Substitutions in a minibinder against a Paucidesulfovibrio Hpt domain-containing protein

Target sequence: MGQRVDFDPDALMQNLEYDRELLCELLQAYVEDAPIRLAALTSSVENDEPGGVVTAAHSLKGMSSVIRVNGLEQQALELEMAGRDGDMDKIRTLFSTFQHDLERVLVQAREYLATN

Starting binder sequence: QFKLTQTEVILIRYLRDGIKSGKMTPRRRKLLGALLYSMDGDYDDFSQEDLDNIDDDTIDSLFDYVKDNKDDYRSYLSDYFSDDQIDDILDYID

Predicted structure:
């Protein structure tokens, strides 16, 4: 059973010293930009372009770090390293789980924004 | 050298505002160091758990790297911040 990847608003709020306005600003930027970066990643995976994987994964790693989703950050790091190695088989293996987990976190982030 | 995402720009702006208001905690200091260093692409392994485990000596080393490359970092930040904002950030690191 794999480790579940979730958005943890309490951890982010603590990190931002309970500045809810900032938290929502960061989350709004995340939910707007992450699908664009995921689409770029998806295209690079489909077109066997490891350089594009590096660029998109690096962005998603930084974004995930900012909102404190350590699971996505670690998966994005693995994708970035596999991209630097040009290892498209490893990239495809990592990508399926990453896409699923990112889409779940996006749902969670959007739900937080709708109720806060 | 990596470009910042919008989420990262927002967080750096927040940290710069903290510099101006005297609200830089040890955790904010670590966040700033990690974000700036990651722009160069050489130190990409930070996570929130890694920030919790990073000692002050490591953060000092990241700041020393930025100090030694201030012209590069001014160039990196200039797409996102004014010269006055960049001055506040780089002066804090000194």
């Amino acid at each position: 059973m794999g480790q579940r990847v979730d958005f943890d608003p309490d951890a982010l709020m603590q990190n931002l010293e309970y500045d809810r306005e900032l938290l929502c600003e960061l989350l709004q930027a995340y939910v707007e930009d992450a699908p664009i970066r995921l689409a770029a990643l998806t295209s690079s995976v489909e077109n066997d372009e490891p350089g594009g994987v590096v660029t998109a994964a690096h962005s998603l790693k930084g974004m995930s770090s900012v909102i404190r989703v350590n699971g996505l950050e670690q998966q994005a790091l693995e994708l970035e390293m596999a991209g630097r190695d040009g290892d498209m088989d490893k990239i495809r293996t990592l990508f399926s789980t990453f896409q699923h987990d990112l889409e779940r976190v996006l749902v969670q982030a959007r739900e937080y924004l709708a109720t806060n | 050298q990596f470009k910042l995402t919008q989420t990262e720009v927002i967080l750096i702006r927040y940290l710069r505002d903290g510099i101006k208001s005297g609200k830089m905690t040890p955790r904010r200091r670590k966040l700033l160091g990690a974000l700036l260093y990651s722009m160069d692409g050489d130190y990409d392994d930070f996570s929130q758990e890694d920030l919790d485990n990073i000692d002050d000596d490591t953060i000092d080393s990241l700041f020393d790297y930025v100090k030694d490359n201030k012209d590069d970092y001014r160039s990196y930040l200039s797409d996102y911040f004014s010269d006055d904002q960049i001055d506040d950030i780089l002066d804090y690191i000194d």

Every structure and every effect on binding reported here came from computation, not from experiment.

Round 1. F2Y and R13Y were made in the starting binder, which served as the reference until a variant surpassed it. Loop residue Phe2 had rested against target His58, and Arg13, in helix 1, had formed a salt bridge with target Glu25. The variant was a poorer predicted binder and was discarded. Tyr2 still met His58, but Tyr13 made no lasting contact. The lost charge pair was a plausible cause, although the substitutions were not tested separately.

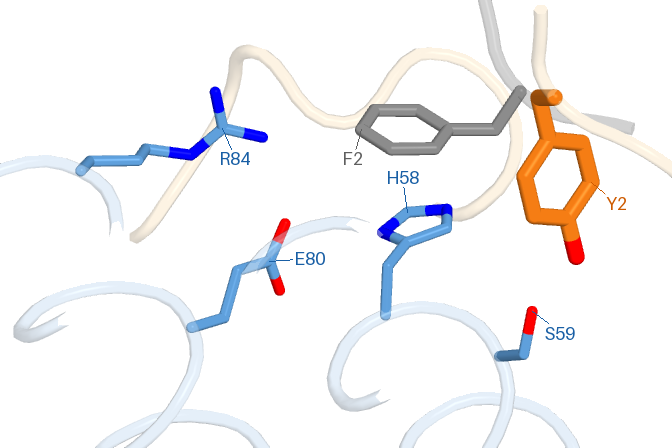
F2Y is shown with the old side chain in gray, the new one in orange, and target His58, Ser59, Glu80 and Arg84 in blue. The close-ups each come from a single predicted structure, whose polar contacts are dashed; a bond that most other predictions lack is treated as absent in the text.

Round 2. F2H and R13Q replaced the same residues, the partners of target His58 and Glu25. This pair underperformed in silico and was dropped. Neither new side chain held on to the target, and the binder shifted position. Glutamine lacks the charge for a salt bridge and histidine is more polar than phenylalanine, so either could have contributed.

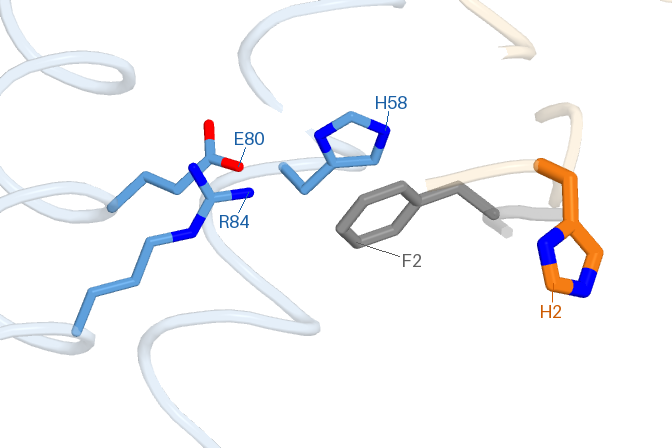
F2H is shown with target His58, Glu80 and Arg84.

Round 3. I10V shortened a helix 1 side chain lying against target Glu25 and Leu26, while D45R reversed the charge of a loop residue that grazed target Leu77. Predicted binding was about the same, so the reference stood. Val10 kept both neighbors, and Arg45 had no stable partner. The smaller hydrophobic side chain apparently covered the patch adequately.

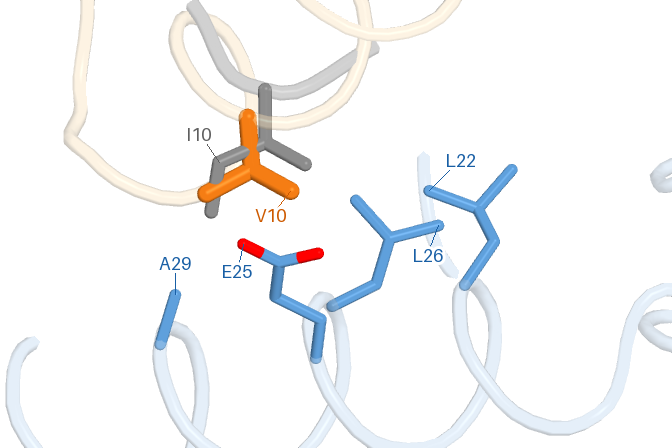
I10V is shown with target Leu22, Glu25, Leu26 and Ala29.

Round 4. D50E lengthened an acidic loop residue that had no consistent contact with the target. The variant came out level in the prediction and was not kept. Glu50 also stayed clear of the target, so its extra methylene group probably had nothing to act on.

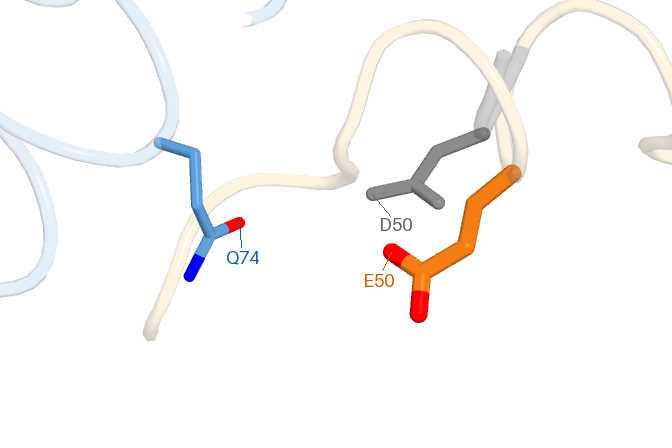
D50E is shown with target Gln74.

Round 5. E49D shortened the neighboring loop residue, which had lightly brushed target Asn70. With no appreciable change in predicted binding, the reference remained. Asp49 preserved both the negative charge and the marginal contact, which likely explained the tie.

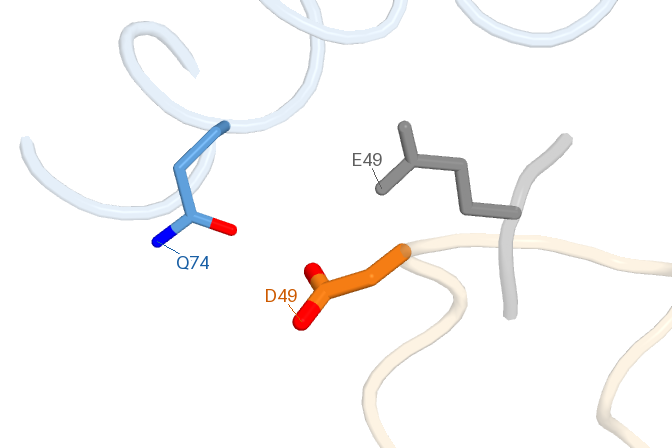
E49D is shown with target Gln74, with the old binder superimposed on the new pose.

Round 6. Q48M replaced a polar loop residue that had leaned against target Arg68. The variant was a better predicted binder and became the reference. Met48 lay against target Val66, a natural partner for a flexible, nonpolar side chain. In helix 2, binder Arg27 gained contacts with target Gln14 and Glu17, including a hydrogen bond to the Gln14 backbone, and no longer sat near the like charge of Arg68. Both the hydrophobic contact and this rearrangement may have helped.

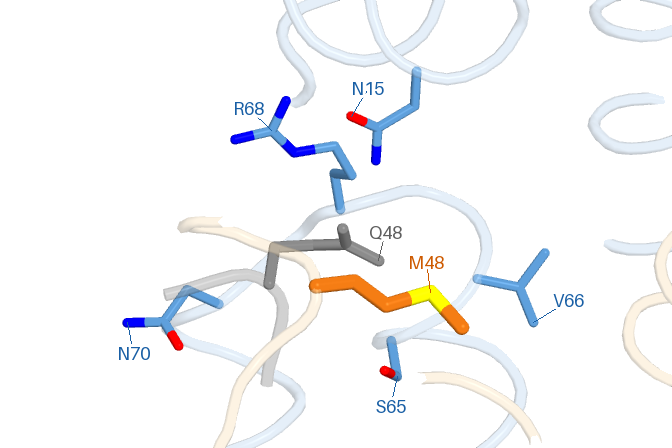
Q48M is shown with target Asn15, Ser65, Val66, Arg68 and Asn70.

Round 7. D42E and E49S altered the same loop. Asp42 had no regular target partner, whereas Glu49 now touched target Asn70 and formed a backbone hydrogen bond with Arg68. Together the substitutions were predicted to boost binding, and both were carried forward. Glu42 remained out of contact, while Ser49 stayed beside Asn70 and hydrogen-bonded to target Glu73. Binder Met48 gained a backbone hydrogen bond with target Ser65, although binder Thr7 and Leu51 lost some packing. A small, neutral hydroxyl group may have suited the surroundings of Glu73 better than an acid, but its effect was not isolated.

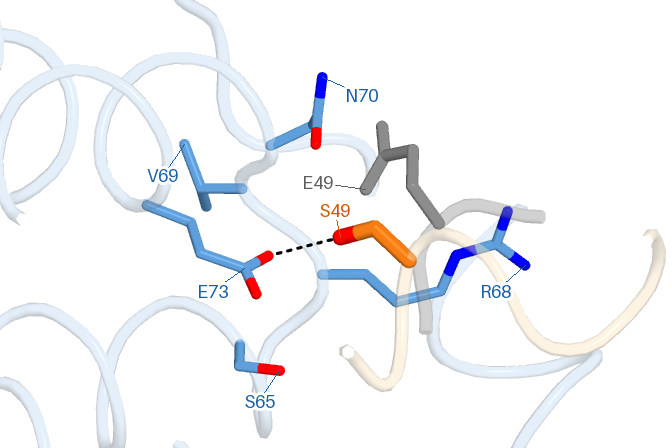
E49S is shown with target Ser65, Arg68, Val69, Asn70 and Glu73.

Round 8. T7I and L31M were introduced in helices 1 and 2, where Thr7 had contacted target Val66 and Leu31 had skimmed target Asn15. The variant performed on a par with the reference in silico and was set aside. Ile7 reached target Leu26 and Met63 as well as Val66, Met31 remained peripheral, and binder Arg27 lost touch with target Gln14. The wider hydrophobic contact thus brought no net predicted gain in this pairing.

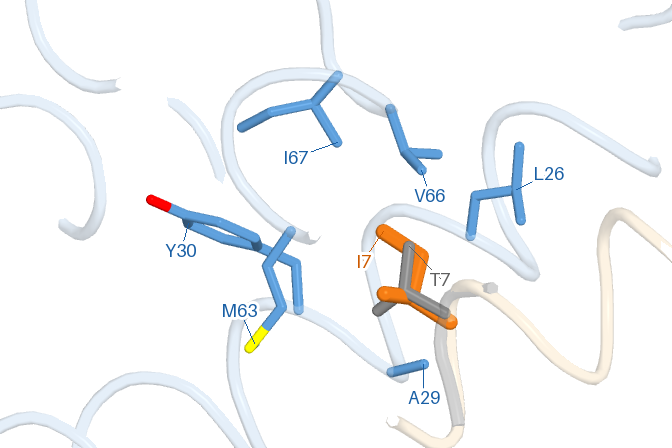
T7I is shown with target Leu26, Ala29, Tyr30, Met63, Val66 and Ile67.

Round 9. I10L was combined with R27S. Ile10 had sat against target Glu25 and Leu26, and Arg27 had stretched along target Gln14, Asn15 and Glu17, hydrogen-bonding to Asn15. The variant came out far behind in the prediction and was rejected. Leu10 preserved its contacts, but Ser27 retained none. Binder Thr25 also lost its packing against Glu17, and binder Met48 its backbone hydrogen bond with Asn15, despite some new contacts at binder Thr7 and Ser49. The likelier cause was R27S, since serine is too short to span this polar patch.

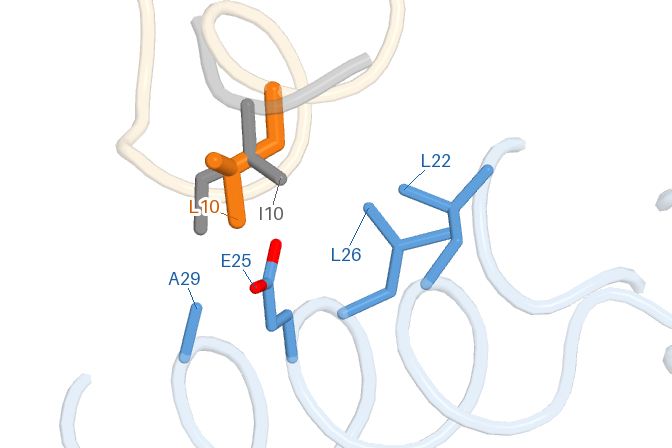
I10L is shown with target Leu22, Glu25, Leu26 and Ala29.

Round 10. A34I enlarged a helix 2 residue that did not engage the target, and F46Y added a hydroxyl group to a loop residue that just reached target Glu73. The variant outperformed the reference in silico and replaced it. Ile34 still made no contact, and Tyr46 remained marginal. Elsewhere, binder Thr7 gained a hydrogen bond to the backbone of target Tyr30, while binder Met48 lost its bond with target Ser65. Direct contacts did not explain the gain, which may have arisen within the binder's fold.

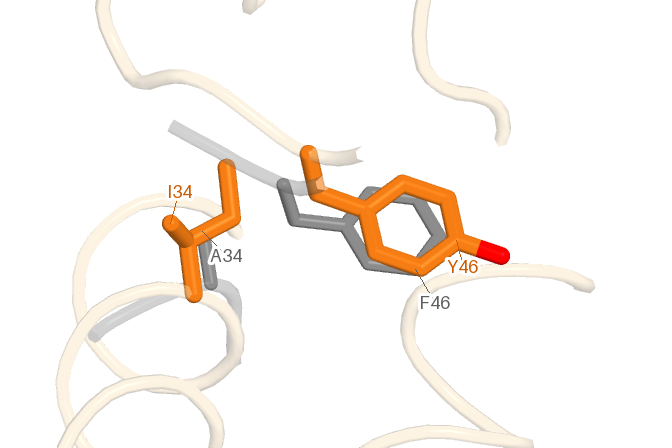
F46Y and A34I are shown, with no target residue close enough to be drawn.

Round 11. I59V trimmed a helix 3 residue lying outside the interface. Predicted binding was essentially unchanged, and the substitution was not retained. Val59 likewise made no contact. The hydrogen bonds from binder Thr7 to target Tyr30 and from binder Arg27 to target Asn15 disappeared, suggesting that neither was decisive.

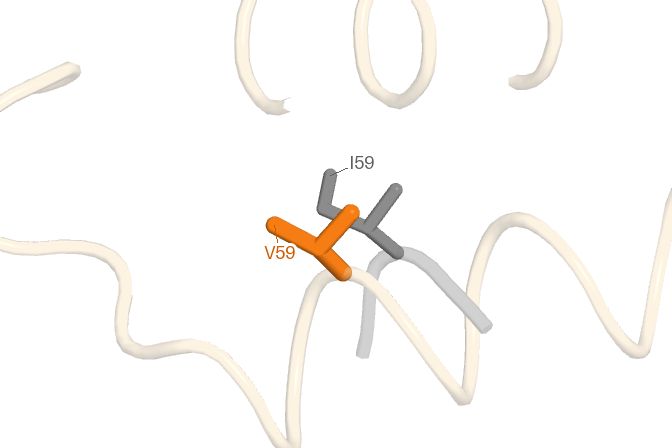
I59V is shown, with no target residue near enough to appear.

Round 12. E8Q neutralized a helix 1 residue lying over target Gly62, and Y46W enlarged the ring at the edge of target Glu73. The pair was predicted to diminish binding and was discarded. Gln8 only brushed Gly62 and Val66, and Trp46 had no persistent contact. Binder Ser49 lost its backbone hydrogen bond with target Arg68, and binder Thr7 traded its hydrogen bond for packing against target Ala29 and Tyr30. A looser fit over Gly62 or a loop disturbed by the bulky indole could have been responsible.

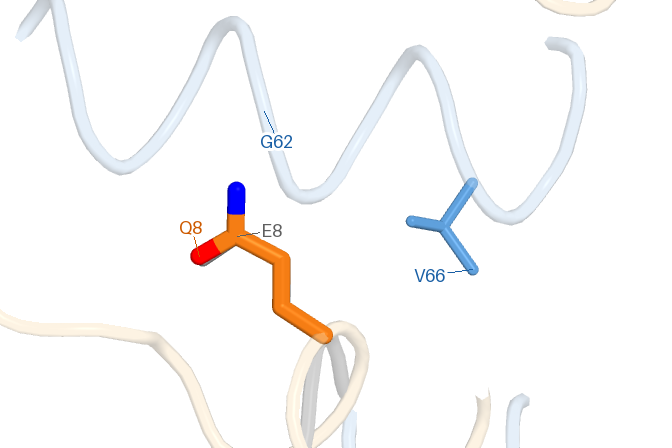
E8Q is shown with target Gly62 and Val66.

Round 13. D44Q removed the charge from a loop residue with no settled target partner. The variant was neither a better nor a poorer predicted binder, and the reference was kept. The longer Gln44 reached target Leu77, but a polar amide probably gained little from meeting a leucine.

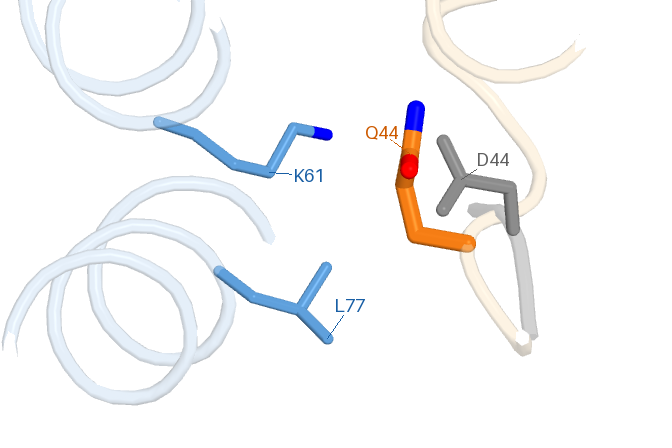
D44Q is shown with target Lys61 and Leu77.

Round 14. Y43L replaced an aromatic loop residue that had made only glancing contact with target Leu77. The result was a much poorer predicted binder, which was dropped. Leu43 did not engage the target. Binder Glu8 lost its contact with target Gly62, and the hydrogen bonds of binder Thr7 and Ser49 to target Tyr30 and Arg68 gave way. The small direct contact could hardly account for so large an effect, so Tyr43 may have supported the binder's own shape.

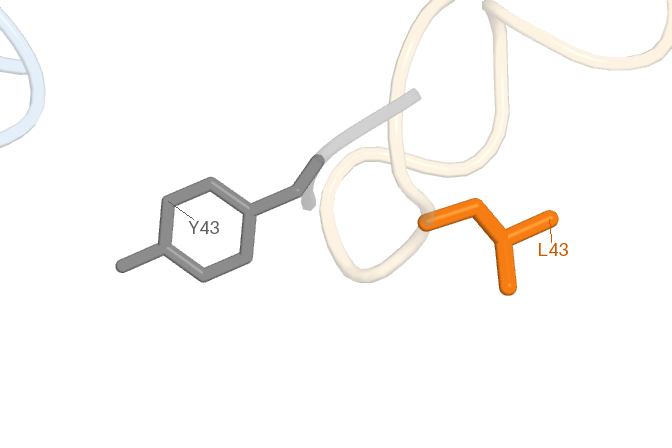
Y43L is shown with the old binder superimposed on the new pose and no target residue within drawing range.

Round 15. I10K and M48Q exchanged hydrophobic residues for polar ones. Ile10 had lain against target Glu25 and Leu26, while Met48 now touched target Ser65 and formed a backbone hydrogen bond with Asn15. The variant underperformed by a wide margin in silico and was not adopted. Lys10 moved to target Ala29, and binder Thr7 and Leu11 met Leu26 instead. Gln48 contacted Ser65 and Val66, with backbone hydrogen bonds to Asn15 and Ser65. These contacts apparently failed to compensate for the lost nonpolar side chains, though either substitution could have dominated.

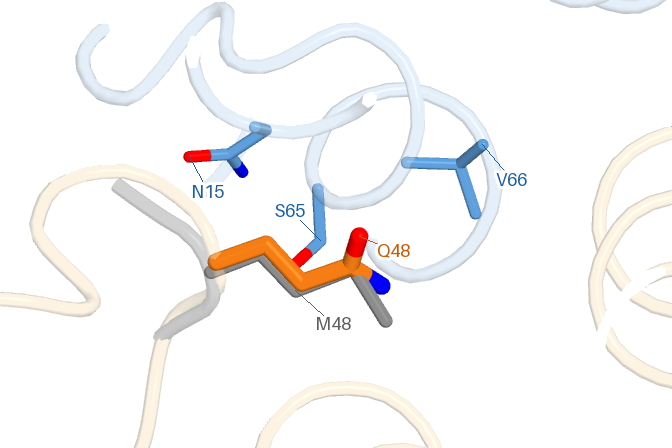
M48Q is shown with target Asn15, Ser65 and Val66.

Round 16. M48Q and S49E restored the starting residues at both positions. Met48 had engaged target Asn15 and Ser65, and Ser49 target Arg68 and Asn70. This variant fell far behind in the prediction, leaving the reference in place. Gln48 and Glu49 were left with only backbone hydrogen bonds to Arg68, and binder Arg27 lost its bond with Asn15. In line with rounds 6 and 7, methionine and serine appeared to seat this loop better.

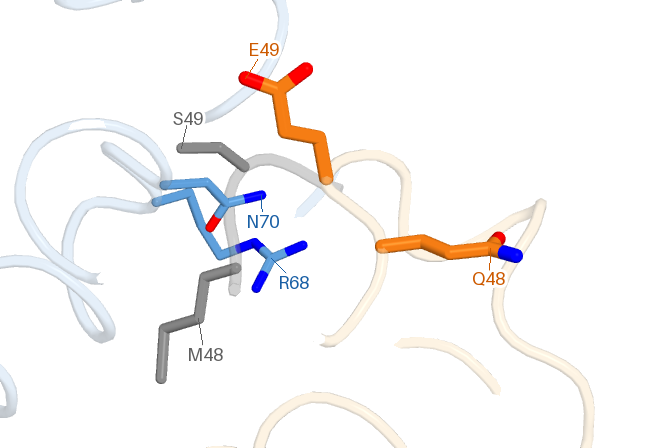
M48Q and S49E are shown with target Arg68 and Asn70, with the old binder superimposed on the new pose.

Round 17. K70E reversed a charge in helix 3 and L90F enlarged a side chain in helix 4, both at positions away from the target. The prediction hardly moved, and neither substitution was kept. Glu70 and Phe90 also stayed outside the interface, which probably explained the lack of effect.

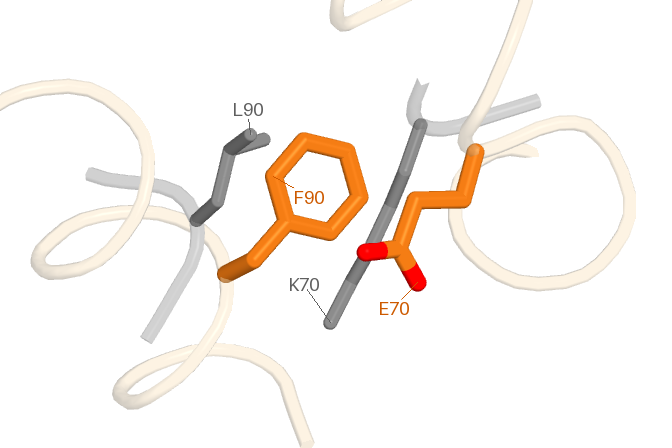
K70E and L90F are shown, with no target residue close enough to be drawn.

Round 18. F2W enlarged the aromatic residue that now rested against target Val54 and His58. The variant tied with the reference in silico and was not adopted. Trp2 kept His58 and exchanged Val54 for target Arg84, apparently swapping one contact for another of similar value.

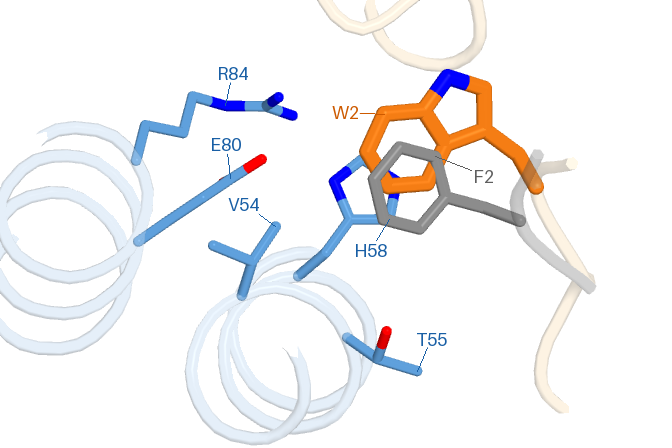
F2W is shown with target Val54, Thr55, His58, Glu80 and Arg84.

The best design was the reference established in round 10, which carried A34I, D42E, F46Y, Q48M and E49S. It was a far better predicted binder than the starting design, and its interface was modelled with confidence.

Final binder sequence: QFKLTQTEVILIRYLRDGIKSGKMTPRRRKLLGILLYSMDGEYDDYSMSDLDNIDDDTIDSLFDYVKDNKDDYRSYLSDYFSDDQIDDILDYID

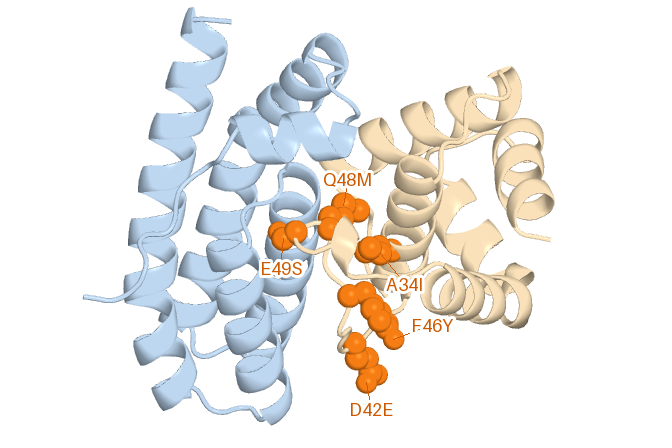
The final complex is shown with the target in pale blue, the binder in pale orange and the side chains that differ from the start as orange spheres.

For this target, the predictions favored a largely nonpolar face on helix 1, with binder Ile10 against target Glu25 and Leu26, Thr7 and Leu11 against Val66, and Tyr14 against Leu22. Valine appeared adequate at position 10. Next to this face, phenylalanine or tryptophan at position 2 suited target His58. The polar patch of target Gln14, Asn15 and Glu17 appeared to call for long, positively charged side chains, supplied by binder Arg27 and by the untested Arg28, which formed a salt bridge with Glu17. In the loop facing target Ser65, Arg68 and Asn70, the preference was for nonpolar methionine at position 48 and, less certainly, a small neutral residue at 49. Binder Tyr43 mattered despite its slight contact, and Ile34 and Tyr46 were favored as a pair.

The predictions argued most directly against leucine at 43 and glutamine at 48. Serine at 27, lysine at 10, glutamine at 8, tryptophan at 46 and replacements for Arg13 were also disfavored, but only in paired substitutions, and the Arg13 salt bridge was not a steady feature of the final model. Extra contacts alone did not reliably improve predicted binding.